# Editing an antibody Fv against a streptococcal acyl carrier protein

A serine at the start of a helix marked this site on the acyl carrier protein of Streptococcus. In such proteins, this conserved serine carries the phosphopantetheine arm that holds growing acyl chains.

Target sequence: MTRQAIFEKVVAIAAEYLEEGVVLTEESSVQDGFADSVQLMEFIISLEDAFGIEISDDAVDQFSNLGSVVDYIEANIS

Starting Fv: VH: QVQLVQSGSELKKPGASVKVSCKASEYTSTYSRMNWVKQAPGQGFEWMGWISTNTGKPTYAQGFTGRFVFSLDTSVSTAYLQISSLKAEDTATYYCANSKGFLPVYWGQGTTVTVSS VL: DVVMTQTPPSLPVNPGEPASISCRSSQSLELFPSRTFLHWYLQKPGQSPQLLIYKLSKRASGVPDRFSGSGSGTDFTLKISWVEAEDVGVYFCSQTLYISTTFGGGTKLEIK

All structures and binding effects here were computed, and none was measured at the bench. HC and LC mark the binder's heavy and light chains, each numbered sequentially, and residues without a prefix belong to the target. Each step edited the template, meaning the best design so far, and was compared with it.

At the outset, the LC backbone hydrogen-bonded to that serine, Ser37, and HC Phe102 lay beside it. The LC also covered Val38, Met41 and Ile45 and paired with nearby acidic residues, while the HC met the loop around Gln31 and Asp32.

## Step 1: alanine in place of HC Ser32, glutamate in place of LC Lys58

The pair ranked about the same, so the template stayed. In CDR-H1, alanine settled against Asp32, which serine had only grazed. In CDR-L2, glutamate gave up the lysine's salt bridges to Asp57 and Asp58. Either both edits mattered little or they offset each other.

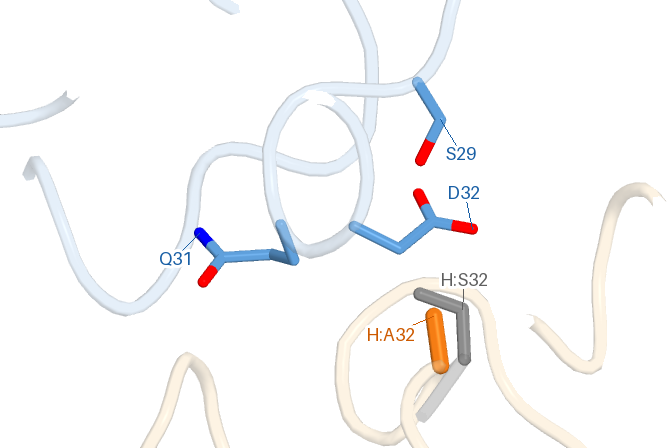
Alanine (orange) in place of HC Ser32 (gray), with target Ser29, Gln31 and Asp32 in blue. These views use one predicted model apiece and draw its polar contacts as dashes; only those that persist from model to model count as bonds in the text.

## Step 2: asparagine in place of both HC Ser32 and HC Phe102

This design ranked far worse and was dropped. No reliable pose emerged, so the new contacts could not be read. HC Phe102, in CDR-H3, had rested on Phe34 through Ser37 and on Leu40, whereas HC Ser32 was marginal. Losing the ring was the likelier cause, though it was not tested alone.

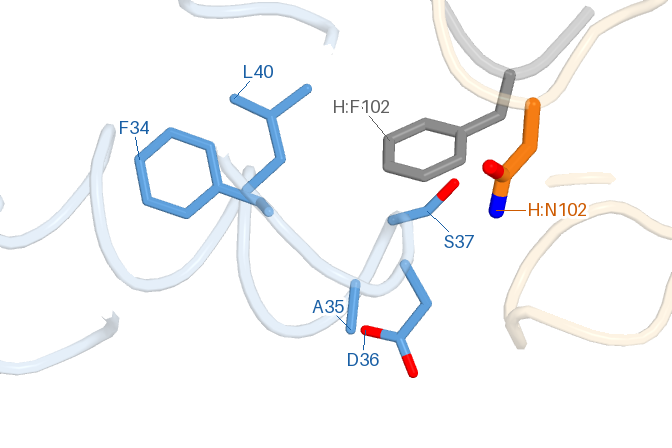
Asparagine in place of HC Phe102, with target Phe34, Ala35, Asp36, Ser37 and Leu40.

## Step 3: tryptophan in place of HC Gly101

Predicted affinity rose, and this became the template. Glycine had offered only a backbone hydrogen bond to Gln31. Tryptophan kept it, packed against Val30, Gln31, Phe34, Leu40 and Val60, and hydrogen-bonded to the Val60 backbone. The indole apparently filled a largely hydrophobic hollow that CDR-H3 had left empty.

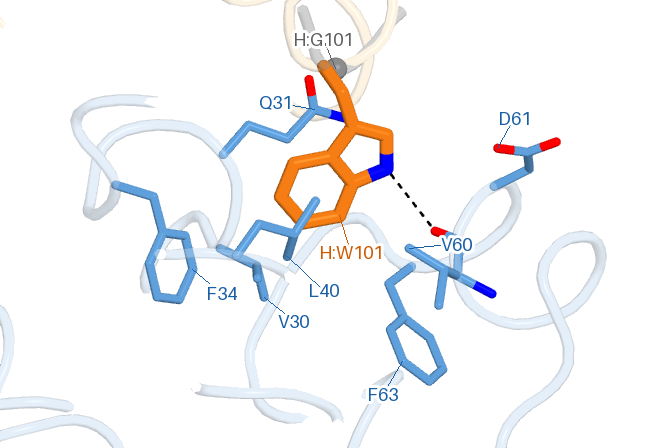
Tryptophan in place of HC Gly101, among target Val30, Gln31, Phe34, Leu40 and Val60.

## Step 4: isoleucine in place of LC Leu97

The edit ranked better and was carried forward. This CDR-L3 position kept its backbone hydrogen bond with Ser37 but lost the one with Val38, along with its packing on both. Those contacts did not explain the gain. A small shift may have helped, since LC Leu31 now reached Ser37 and LC Lys58 paired with Asp61.

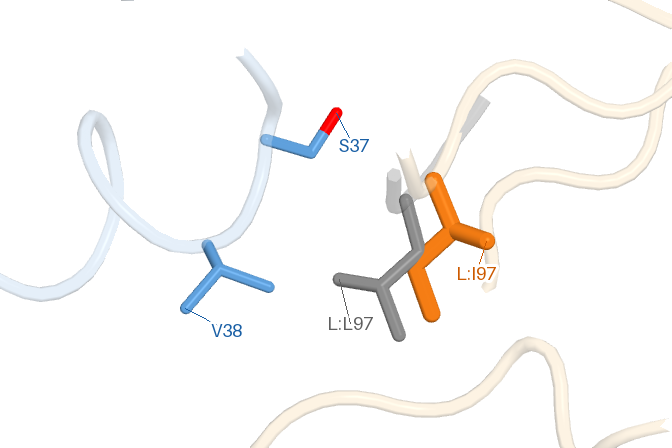
Isoleucine in place of LC Leu97, beside target Ser37 and Val38.

## Step 5: threonine in place of LC Tyr98

Predicted affinity fell, and the tyrosine was retained. Its ring had covered Val38, whereas threonine merely brushed Asp36. The shorter side chain probably left that hydrophobic surface more exposed.

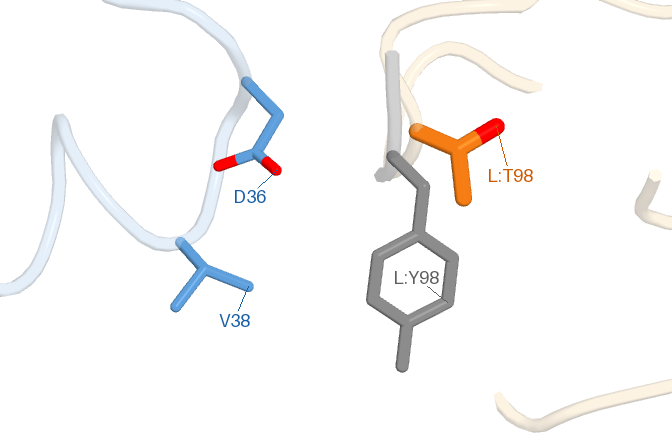
Threonine in place of LC Tyr98, near target Asp36 and Val38.

## Step 6: phenylalanine in place of HC Trp101

Phenylalanine ranked worse and was not kept. It still met Val30, Gln31 and Leu40 and added Phe63, but lost Phe34 and Val60. Being smaller and lacking the indole NH, it could not bond to the Val60 backbone, which suggested that aromatic character alone was insufficient.

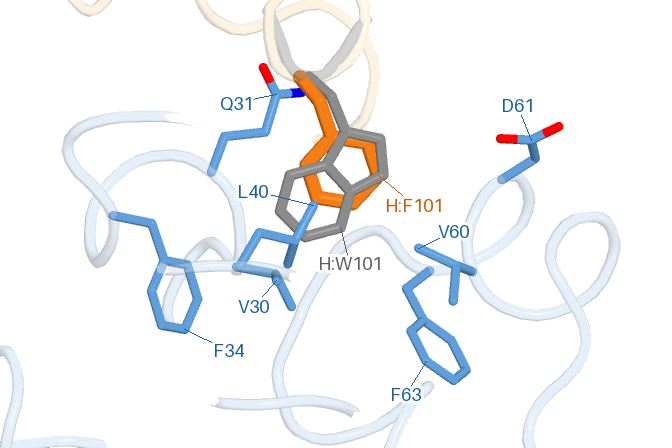
Phenylalanine in place of HC Trp101, with target Val30, Phe34, Leu40, Val60 and Phe63.

## Step 7: proline in place of HC Ser29

Predicted affinity held roughly level, leaving the template unchanged. This CDR-H1 serine had made no lasting contact, and proline only skimmed target Ser29, Gln31 and Ser64. The position seemed too peripheral for the stiffer residue to matter.

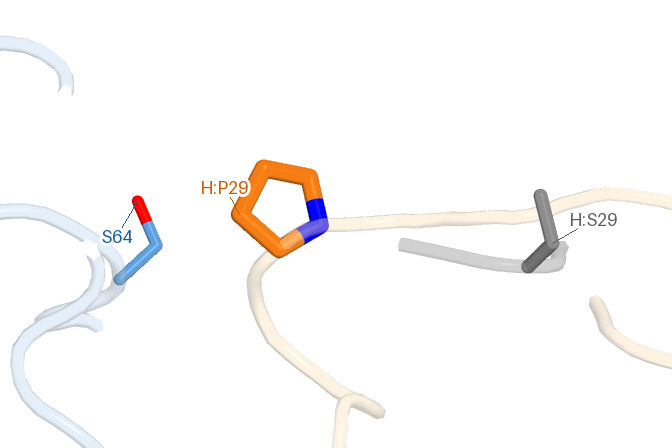
Proline in place of HC Ser29, near target Ser64, with the old binder laid onto the new pose.

## Step 8: serine in place of HC Trp101

The design ranked worse, so tryptophan stayed. Serine kept the backbone bond to Gln31 and added hydrogen bonds to Gln31 and Asp61, but all of the indole's packing vanished. Salt bridges from LC Lys55 to Asp57 and LC Lys58 to Asp61 also went. Polar contacts appeared to be a poor trade for filling the hollow.

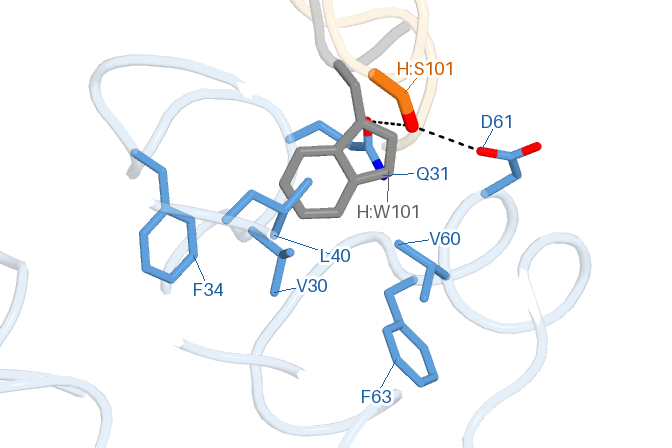
Serine in place of HC Trp101, with target Gln31, Phe34, Leu40, Val60 and Asp61.

## Step 9: isoleucine in place of HC Trp101, leucine in place of LC Phe32, valine in place of LC Lys58

Predicted affinity fell sharply, and all three edits were discarded. Isoleucine engaged only Gln31, leaving the hydrophobic residues untouched. Leucine, like the CDR-L1 phenylalanine before it, hardly reached Ile45. Valine forfeited salt bridges to Asp57, Asp58 and Asp61. The tryptophan's loss probably contributed, given steps 6 and 8, but the shares could not be separated.

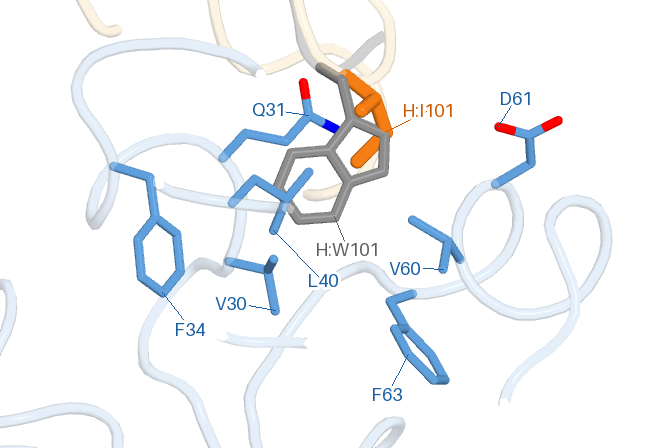
Isoleucine in place of HC Trp101, with target Val30, Gln31, Phe34, Leu40 and Val60.

## Step 10: histidine in place of LC Phe32, arginine in place of LC Pro33, tryptophan in place of LC Arg35

Together these ranked better and formed the next template. Histidine packed on Met41 and Ile45, which phenylalanine had by then only grazed. Proline had scarcely met Met41, while the new arginine formed salt bridges with Glu48 and Glu54. Tryptophan surrendered the old arginine's salt bridge to Asp57 and hydrogen bond to the Ile55 backbone, but extended its packing from Met41 and Asp57 to Ser56 and Val60.

CDR-L1 thus seemed better matched, with rings over the nonpolar patch and positive charge at its acidic edge. No single edit could be credited.

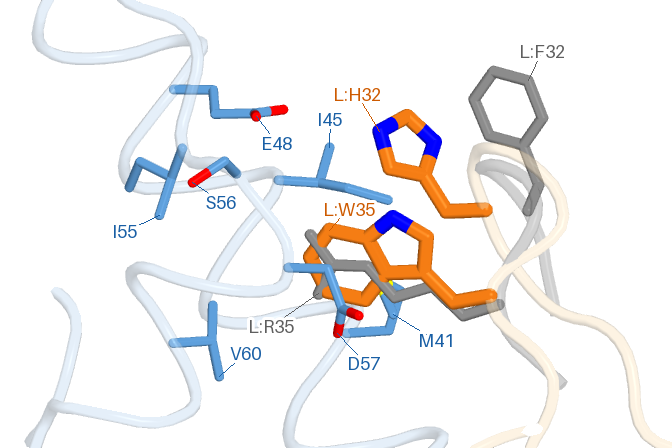
Tryptophan in place of LC Arg35 and histidine in place of LC Phe32, with target Met41, Ile45, Ser56, Asp57 and Val60.

## Step 11: glycine in place of HC Tyr31, leucine in place of LC Ile97

The ranking barely moved, and neither edit was adopted. Tyrosine had held no stable contact, and glycine only brushed Ser29, Gln31 and Asp32. Leucine made the same backbone bond with Ser37 as isoleucine. Given step 4, a cost from leucine might have masked a benefit from glycine.

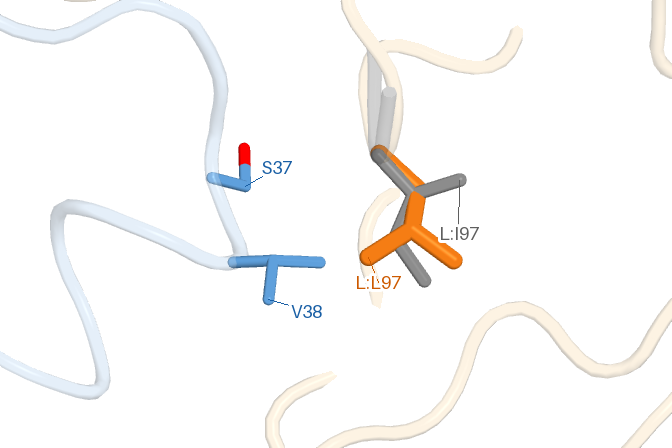
Leucine in place of LC Ile97, beside target Ser37 and Val38.

## Step 12: lysine in place of HC Ser52, tyrosine in place of LC Leu31

Predicted affinity fell, and the template stood. In CDR-H2, serine had hydrogen-bonded to Asp32, while lysine bonded to its backbone and formed no salt bridge. Tyrosine kept Val38 and Met41 and gained a hydrogen bond to Glu42, but left Ser37. Its bulk may have displaced its neighbours, as LC His32 lost Met41 and LC Trp35 lost Ser56 and Val60.

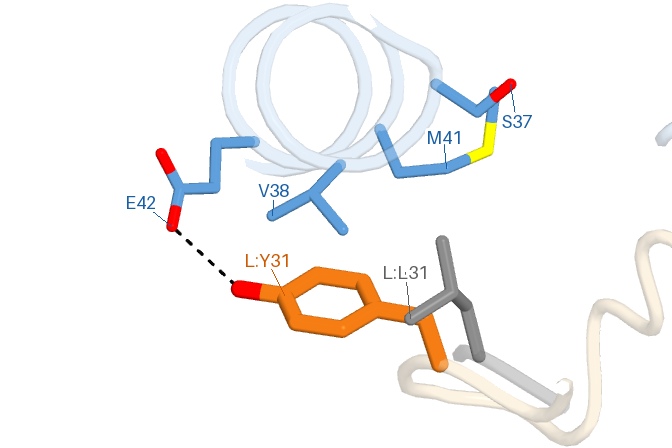
Tyrosine in place of LC Leu31, with target Ser37, Val38, Met41 and Glu42.

## Step 13: threonine in place of HC Ser99, arginine in place of both LC Leu31 and LC Phe37

This combination ranked far worse and was set aside. Threonine added only a faint touch on Gln31 where serine had no regular contact. LC Arg31 retained Met41 but lost Ser37 and Val38, and LC Arg37 abandoned Ser37 for a salt bridge with Asp57. Even on this acidic target, charge seemed unable to replace close packing around the serine, although no edit was isolated.

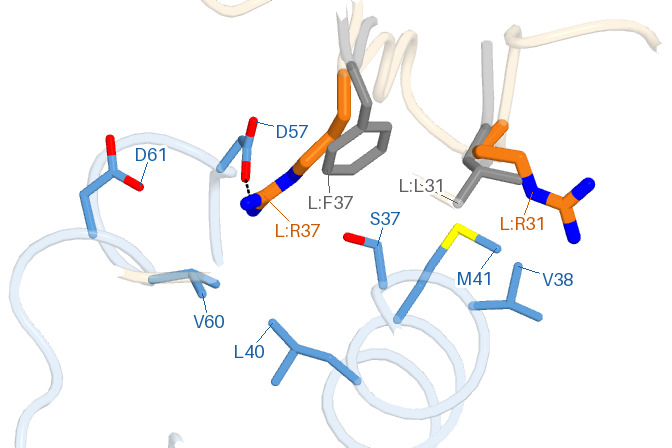
Arginine in place of LC Leu31 and LC Phe37, with target Ser37, Val38, Met41 and Asp57.

## Step 14: lysine in place of HC Thr30, glycine in place of HC Tyr31

Predicted affinity rose, and both edits entered the template. Threonine had grazed Gln31 and Ser64, and lysine just grazed Ser29. Glycine again sat loosely by Ser29, Gln31 and Asp32. Such faint contacts did not account for the result, though LC Ile99 gained packing on Ala35 and Asp36. Step 11 had paired the glycine with a different edit, so its own effect remained unknown.

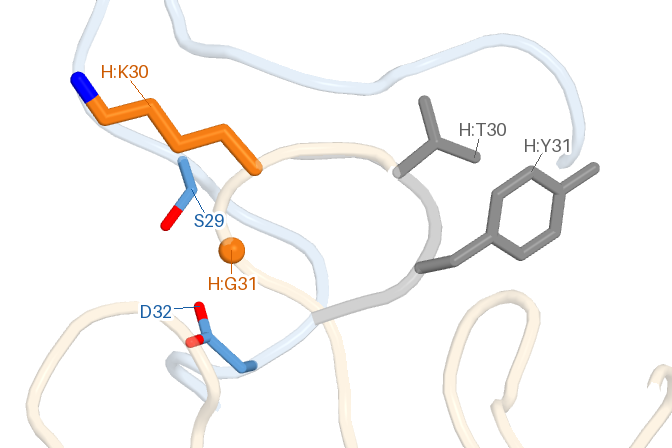
Lysine in place of HC Thr30 and glycine in place of HC Tyr31, near target Ser29 and Asp32, with the old binder laid onto the new pose.

## Step 15: tyrosine in place of HC Phe102

Tyrosine ranked far worse and was rejected. It preserved the packing on Phe34, Asp36, Ser37 and Leu40 and even added a hydrogen bond to the Phe34 backbone, so the contacts gave no clear reason. Burying a hydroxyl in a snug site may have cost more than that bond returned.

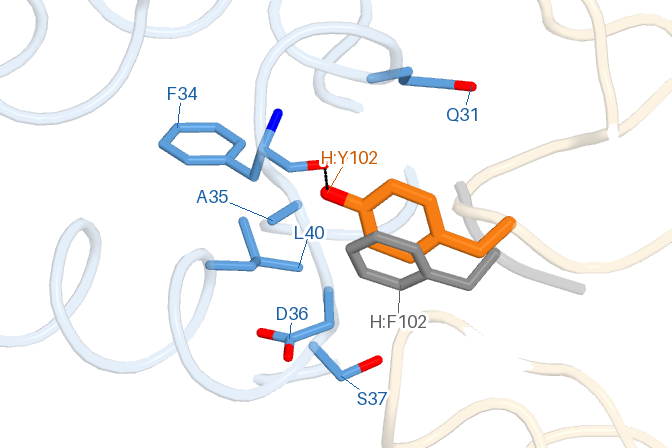
Tyrosine in place of HC Phe102, with target Phe34, Asp36, Ser37 and Leu40.

## The resulting design

The best design came from step 14 and ranked far better than the start, with a confidently predicted interface. It carried HC Lys30, Gly31 and Trp101, and LC His32, Arg33, Trp35 and Ile97.

Final Fv: VH: QVQLVQSGSELKKPGASVKVSCKASEYTSKGSRMNWVKQAPGQGFEWMGWISTNTGKPTYAQGFTGRFVFSLDTSVSTAYLQISSLKAEDTATYYCANSKWFLPVYWGQGTTVTVSS VL: DVVMTQTPPSLPVNPGEPASISCRSSQSLELHRSWTFLHWYLQKPGQSPQLLIYKLSKRASGVPDRFSGSGSGTDFTLKISWVEAEDVGVYFCSQTIYISTTFGGGTKLEIK

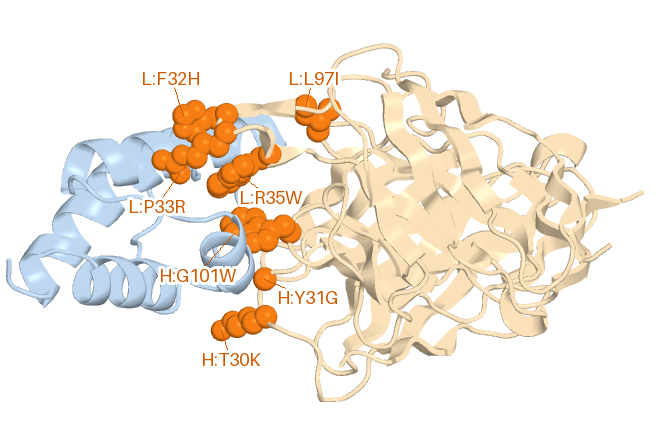
The final complex, with the target pale blue, the binder pale orange and side chains that differ from the start as orange spheres.

## What this target wanted

The predictions favored adjacent aromatics in CDR-H3: tryptophan at HC 101, packing among Val30, Phe34, Leu40 and Val60 and bonding to the Val60 backbone, and phenylalanine at HC 102 beside Ser37. Around Ser37 and Val38, they favored backbone hydrogen bonds from LC Thr96 and LC Ile97, with cover from LC Leu31, LC Phe37 and LC Tyr98.

The preferred design also laid LC His32 and LC Trp35 over Met41 and kept the small HC Ser52 against Asp32. Its positive charges sat at the acidic rim, with LC Arg33 by Glu48 and LC Lys55 and LC Lys58 by Asp57 and Asp61, although LC Lys58 was not shown to be essential.

The predictions argued against smaller side chains at HC 101 or LC 98 and polar groups at HC 102. Less certainly, because those edits came in combinations, they disfavored bulk at LC 31 or HC 52 and arginines replacing the hydrophobic cover around Ser37.